# Editing a minibinder against a DUF4258 domain-containing protein

Target, from a DUF4258 domain-containing protein of Negativicutes: MNIEEYRHIYSVEKLIIKQHAAKRMDERGISVSDVEYTIMHGIIIEDYPDDLPYPSCLVLCAEVNGRPIHIVISSDGELIHLITAYVPDPNKWDDNFSKRRKPL

Starting minibinder, 88 residues: MSNISNEELFKKAVDLSLKVEDALEDFLQNGGSPSSITIDENGEPTGFAAAMMEIDDLLEEMKKRGMSKEEIEKVAKIYDRILDKYQQ

The two are predicted to dock like this:
Amino acid sequence: MNIEEYRHIYSVEKLIIKQHAAKRMDERGISVSDVEYTIMHGIIIEDYPDDLPYPSCLVLCAEVNGRPIHIVISSDGELIHLITAYVPDPNKWDDNFSKRRKPL
Amino acid sequence: MSNISNEELFKKAVDLSLKVEDALEDFLQNGGSPSSITIDENGEPTGFAAAMMEIDDLLEEMKKRGMSKEEIEKVAKIYDRILDKYQQ
């Protein structure tokens, strides 16, 4: 599923966040508005089209309220489920936050 | 929801979480999509995203049943460890 398909689903208010994921997001200072912004302005940097039962992906938005945001989302074509949201660690990701750094 | 015992629920949550952790390690080592390594109660394969949501549902059910803090924290620690590895 490409990013435009996710944006279409989202525009009909179909975002689901389960309770433990929501708790972790709150602890990290990431709001639902930050997730929405990431869907609408971000890019897919890792795509998992063969995830079962539904595809999933990792989305990057480089600037969300002063920091980069990663989210993992999945969708059945009717709902978007937020799996996790975090600020990528610059020691673990490249300068663009799009590729994982290899251990030395 | 489920009619399984608290002991069965705890075992299910731990076993699923450990299987998902093993699948994630294979993904990080080999690249590509996480494997469909778990089979749900209906015999259907589940992937990484669905499995993480299932662990979240199991944690919520454990909390609803008033299961011990130690049991809930054990599952939550594995869940969090999975995501910490994913973010690497």

The site on the target combined a helix bearing H20 and R24, strands carrying Y48, I83 and T84, and a loop around L52. The starting binder met it mostly with its second and third helices. All structures and binding effects here were computed, and only experiments could confirm them.

Each round edited the parent sequence, meaning the best design up to that point. Edits always refer to binder positions.

## The loops and the second helix

Round 1 made G47W, at a loop glycine whose backbone hydrogen-bonded to that of target L52. Computed binding went down sharply. The variant could not be placed on the target with confidence, perhaps because such a close backbone approach left no room for an indole ring.

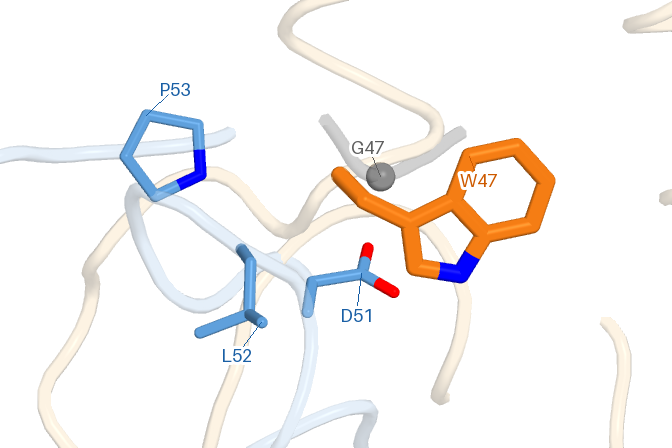
G47W laid onto the parent's pose near target D51, L52 and P53, with the old side chain gray, the new one orange and target residues blue. Dashes in these pictures mark polar contacts in a single prediction; some don't hold up in repeat predictions, and the text doesn't count them.

In round 2, D57P replaced a second-helix aspartate that formed a salt bridge with target K18. Computed binding fell a long way, and no reliable complex emerged. Proline removed both the charge and a backbone NH, so it probably disturbed the helix as well as breaking the ion pair.

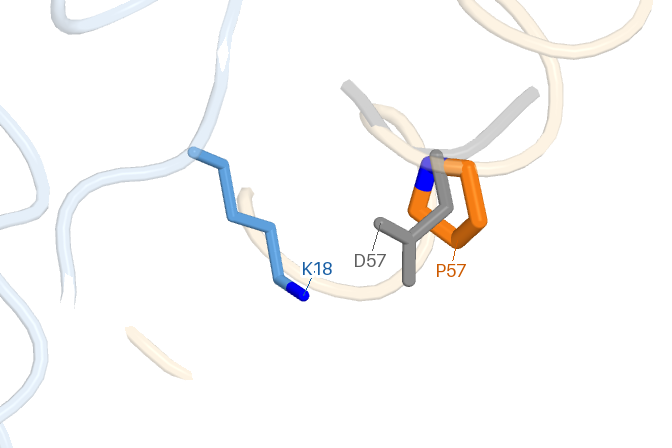
D57P overlaid on the parent's pose beside target K18.

Round 3 tried G47V/Y79W, changing the glycine bonded to target L52 and a third-helix tyrosine resting on target H20. The result was a large drop in computed binding, with the binder's position left uncertain. A branched valine may have strained the loop, although the tryptophan could also have contributed.

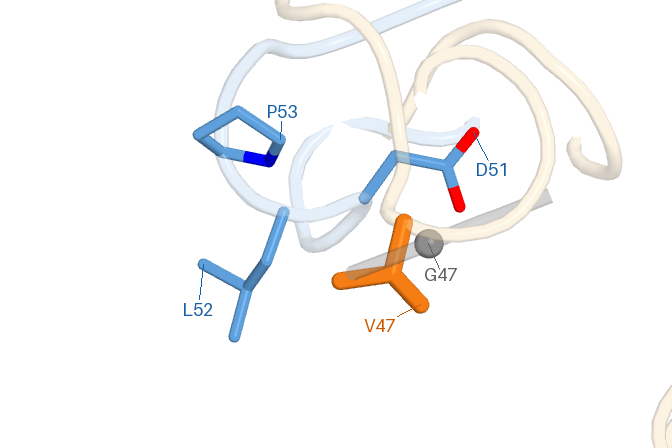
G47V overlaid on the parent's pose near target D51, L52 and P53.

Round 4 introduced S35T/M53L. Binder S35, in a loop, had no consistent partner, while M53 in the second helix lay against target K18, H81 and I83. Computed binding went up, and both edits entered the parent sequence. Leucine kept the methionine's partners, and threonine reached target D50 and D51. Either the added loop contact or a less flexible hydrophobic side chain might have helped.

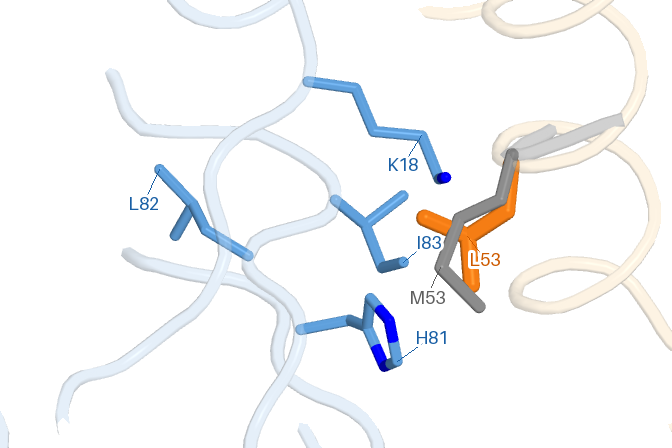
M53L among target K18, H81, L82 and I83.

Round 5 put A50L/D56T into the second helix. Binder A50 only grazed target L52 and P53, whereas D56 touched target K18 and H20 and hydrogen-bonded to the backbone of Q19, H20 and A21. Computed binding went down steeply, leaving no dependable model of the contacts. The aspartate seemed to cap the start of the target helix, a job that a neutral threonine would do less well, but its loss was not tested alone.

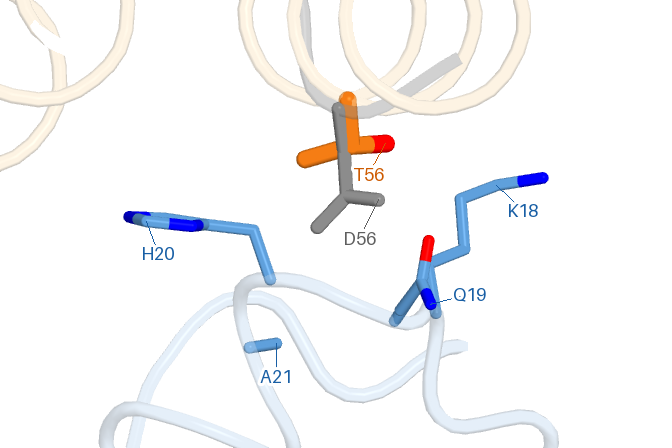
D56T overlaid on the parent's pose at target K18, Q19, H20 and A21.

Round 6 combined A49F/D84W. Binder A49 sat against target I83, and D84 in the third helix formed salt bridges with target R24 and R28. Computed binding dropped heavily, and the variant found no convincing placement. Crowding at the alanine's site and loss of the acidic partner for the arginines were both plausible causes.

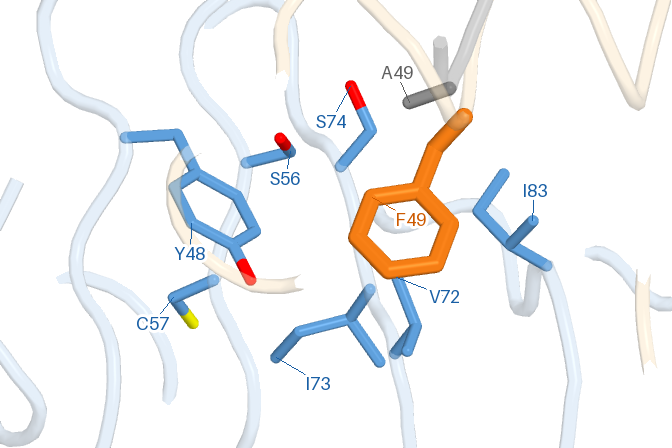
A49F overlaid on the parent's pose near target Y48, S56, V72, S74 and I83.

## The third helix and the glycine loop

Round 7 made Y86L near the end of the third helix. This binder tyrosine hydrogen-bonded to target Y48, touched target V72 and Y86, and shared a backbone hydrogen bond with target R100. Computed binding held about level, and the edit was not kept. The leucine lay against target T84 and made a backbone hydrogen bond with target Y86. Binder L83 also reached target R24, and binder Q87 bonded to the backbone of target V87, so gains may have balanced losses.

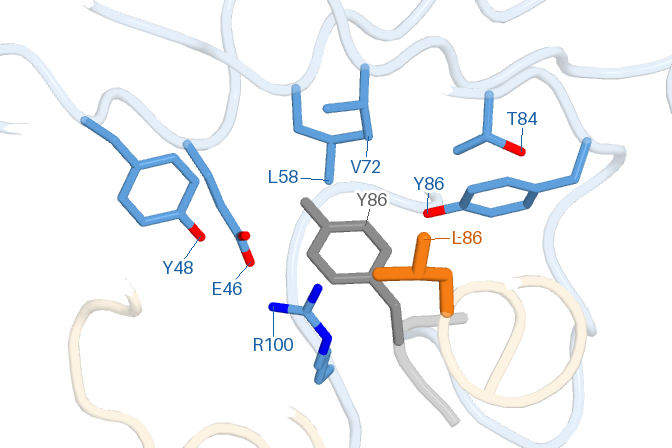
Binder Y86L with target Y48, V72, T84, Y86 and R100.

Round 8 tested G47R at the glycine paired with the backbone of target L52. Computed binding went down. Arginine touched target D51 and L52 and formed a salt bridge with D51, but the backbone bond disappeared. Nearby contacts shifted too: binder S33 replaced P34 against target Y48, and binder T35 and P45 lost target D51 and L52, respectively. The new ion pair apparently could not repay the disturbance to the loops.

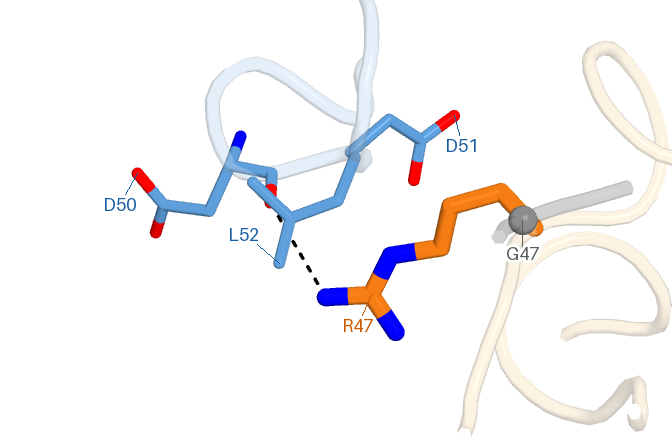
G47R beside target D50, D51 and L52.

In round 9, Y79N shortened the binder side chain resting on target H20. Computed binding was essentially unchanged, and the parent sequence stayed in place. Asparagine hardly reached the histidine, while binder D56 lost its packing with H20 and its bonds to the backbone of target H20 and A21. The contacts did not explain why these losses cost so little.

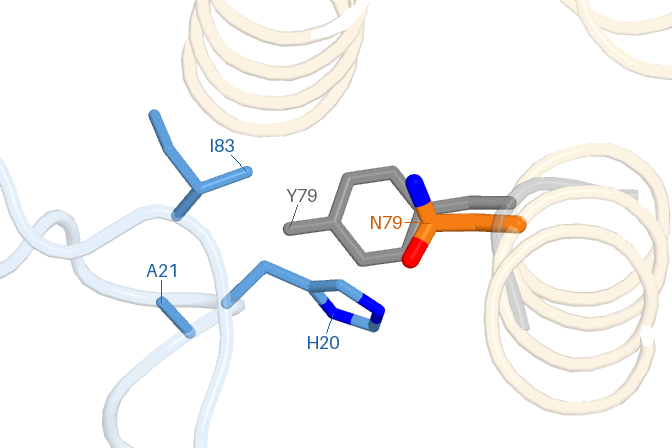
Y79N near target H20, A21 and I83.

Round 10 paired T46I/Y86L. Binder T46, in a strand just before the glycine, brushed target L52, and binder Y86 contacted target Y48, V72, Y86 and R100. Computed binding rose, and the pair was carried forward. Isoleucine only skimmed target L52 and P53, while leucine made a backbone hydrogen bond with target Y86. Binder L83 and Q87 gained the contacts seen in round 7, and binder L28 met target R100. Since Y86L alone had been neutral, the gain seemed to need T46I, by itself or with the leucine, though its faint contacts did not show why.

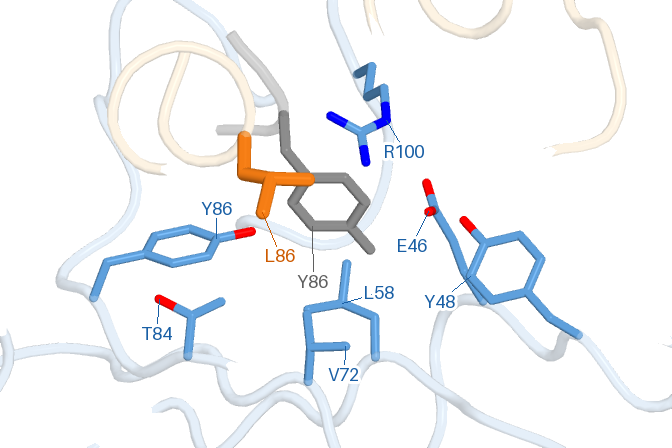
Binder Y86L among target Y48, V72, T84, Y86 and R100.

## Along the target helix

Round 11 made L59T, at a second-helix leucine lying against target H20. Computed binding declined. Threonine still touched the histidine and added a hydrogen bond to it, and binder K63 bonded to target Q19. However, binder D80 lost its own bond to H20, D56 lost its bond to the target A21 backbone, and D57 no longer packed against target K18. The hydroxyl may have competed with an existing polar network.

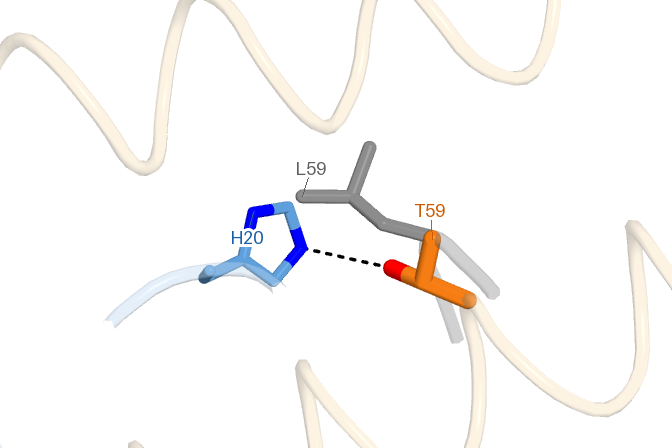
L59T next to target H20.

Round 12 placed L83Y/Q87Y in the third helix. Binder L83 touched target R24 and T84, while Q87 rested on target Y86 and made backbone-mediated hydrogen bonds with target V87 and W93. Computed binding fell far below the parent's. Binder Y83 contacted target R24, R28 and T84, and Y87 spread over target V72, I83, T84 and Y86, each also forming a hydrogen bond. Yet the glutamine's bonds vanished, as did the backbone bond of binder L86 and contacts from binder L28 and T35. The two bulky rings probably shifted how the helix sat.

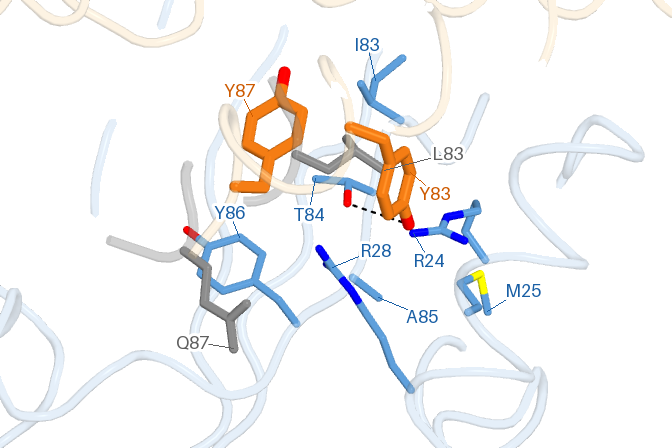
L83Y/Q87Y with target R24, R28, I83, T84 and Y86.

## Across the target strands and the L52 loop

Round 13 tried F27Y/A50L. Binder F27, in the first helix, leaned on target Y48 and R100, and A50 lightly touched target L52 and P53. Computed binding went down by a wide margin. The tyrosine held no lasting contact, although the leucine met target P53 and binder Q88 gained a backbone bond with target R100. Loss of the aromatic packing was a likely cause, but neither edit was tested singly.

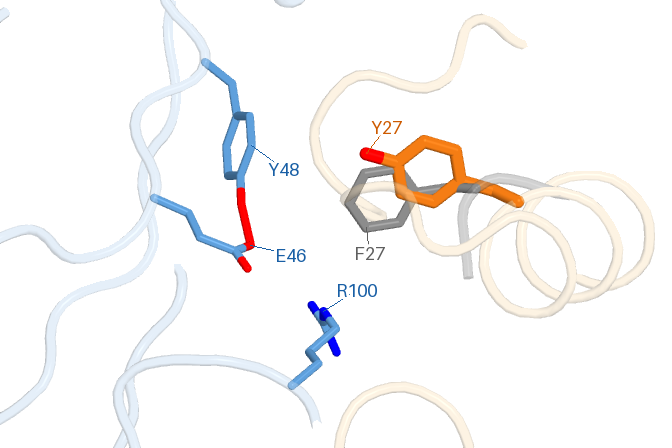
F27Y near target E46, Y48 and R100.

In round 14, A49Y/Q87I changed the alanine against target I83 and the glutamine contacting target Y86, V87 and W93. A steep fall in computed binding followed, with no trustworthy bound arrangement. As in round 6, a ring may not have fitted at binder position 49, though isoleucine also removed the glutamine's polar side chain.

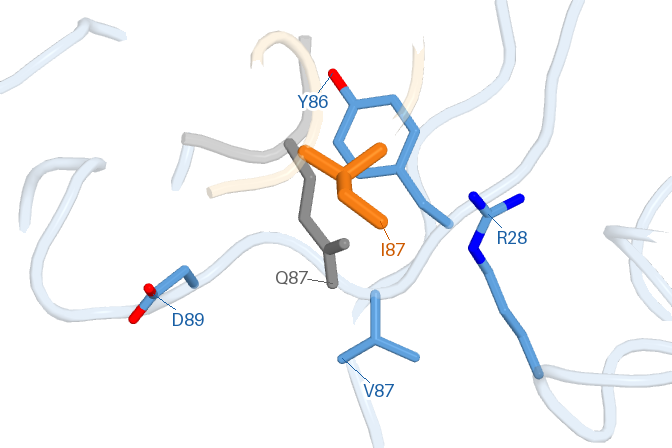
Q87I with target R28, Y86, V87 and D89.

Round 15 made A50Y, at the alanine just within reach of target L52 and P53. Computed binding stayed about the same, so the parent sequence kept alanine. Tyrosine settled against target P53 and Y54, suggesting that this position had room for a ring but gained little from one.

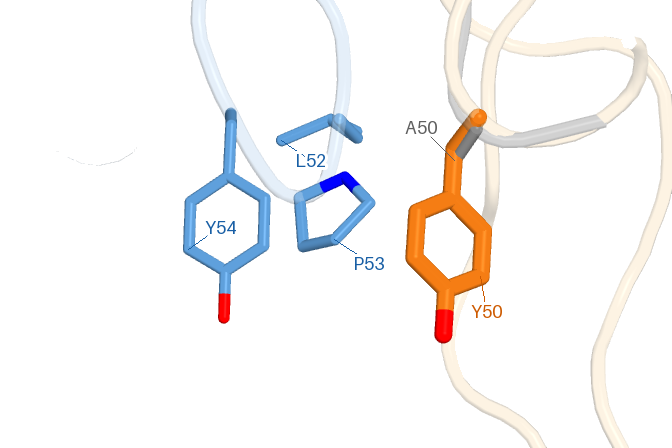
A50Y beside target L52, P53 and Y54.

Round 16 combined G47T/E60D, altering the glycine bonded to target L52 and a second-helix glutamate touching target Q19. Computed binding went down greatly, and the model gave no clear placement. The shorter acid may have mattered, but the result fitted the earlier signs that binder position 47 needed glycine's small size or backbone freedom.

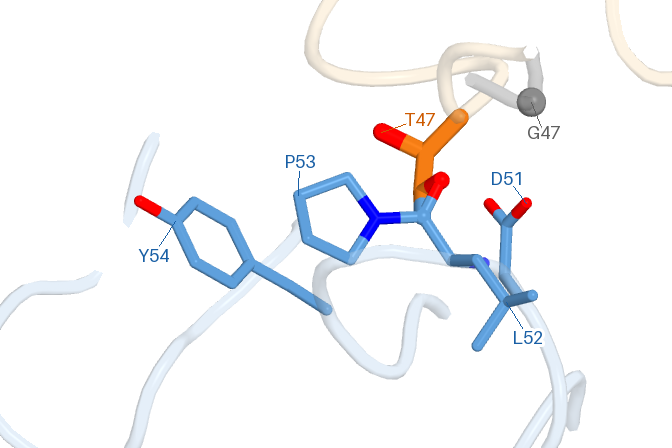
G47T near target D51, L52, P53 and Y54.

## Beside the target arginines

Round 17 made L83D, at the third-helix leucine lying against target R24 and T84. Computed binding went up, and the edit was kept. Aspartate formed salt bridges with target R24 and R28, a backbone hydrogen bond with R28 and a hydrogen bond to T84. Binder L86 also came against target T84, while Q87 lost its bond to target V87. A compact negative side chain probably suited this positive patch better than leucine or tyrosine.

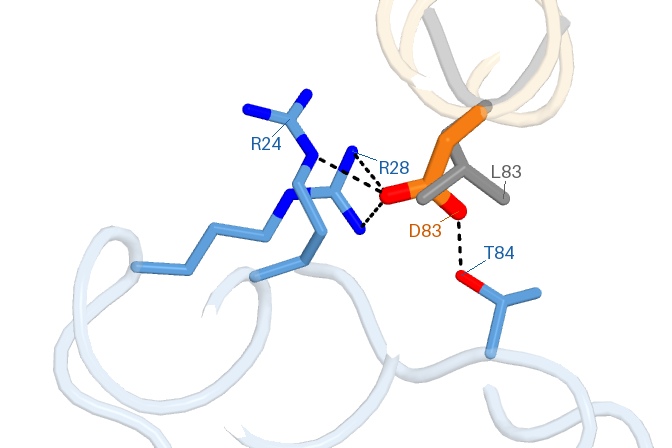
L83D with target R24, R28 and T84.

## The whole interface

The best design carried S35T/T46I/M53L/L83D/Y86L. Its computed binding was far above that of the start, and its interface was predicted with confidence.

Final sequence: MSNISNEELFKKAVDLSLKVEDALEDFLQNGGSPTSITIDENGEPIGFAAAMLEIDDLLEEMKKRGMSKEEIEKVAKIYDRIDDKLQQ

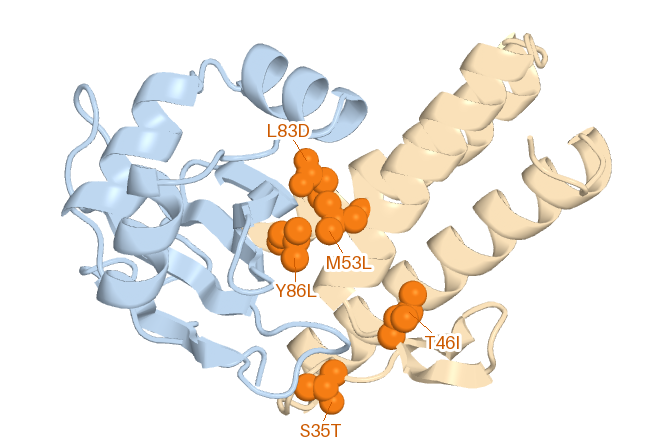
The final complex, with the target pale blue, the binder pale orange and side chains that differ from the start as orange spheres.

The predictions favored acidic binder residues along the target helix: D56 at its starting backbone, D57 beside target K18, D80 at target H20 and R24, and D83 and D84 facing target R24 and R28. Over the target strands they favored nonpolar side chains, with binder A49, M52 and L53 covering target I83, F27 against target Y48, and L86 against target T84 and Y86. At the target's L52 loop, the preferred design used binder G47 for backbone pairing, with T35 and I46 nearby. Binder positions 50 and 79 each tolerated a very different residue.

The clearest things to avoid, by these predictions, were replacing binder G47, putting proline at position 57 and exchanging L59 for a polar threonine beside target H20. Paired edits also argued, less firmly, against rings at binder positions 49, 83 and 87, a hydroxyl on F27, and removing the charges of D56 or D84.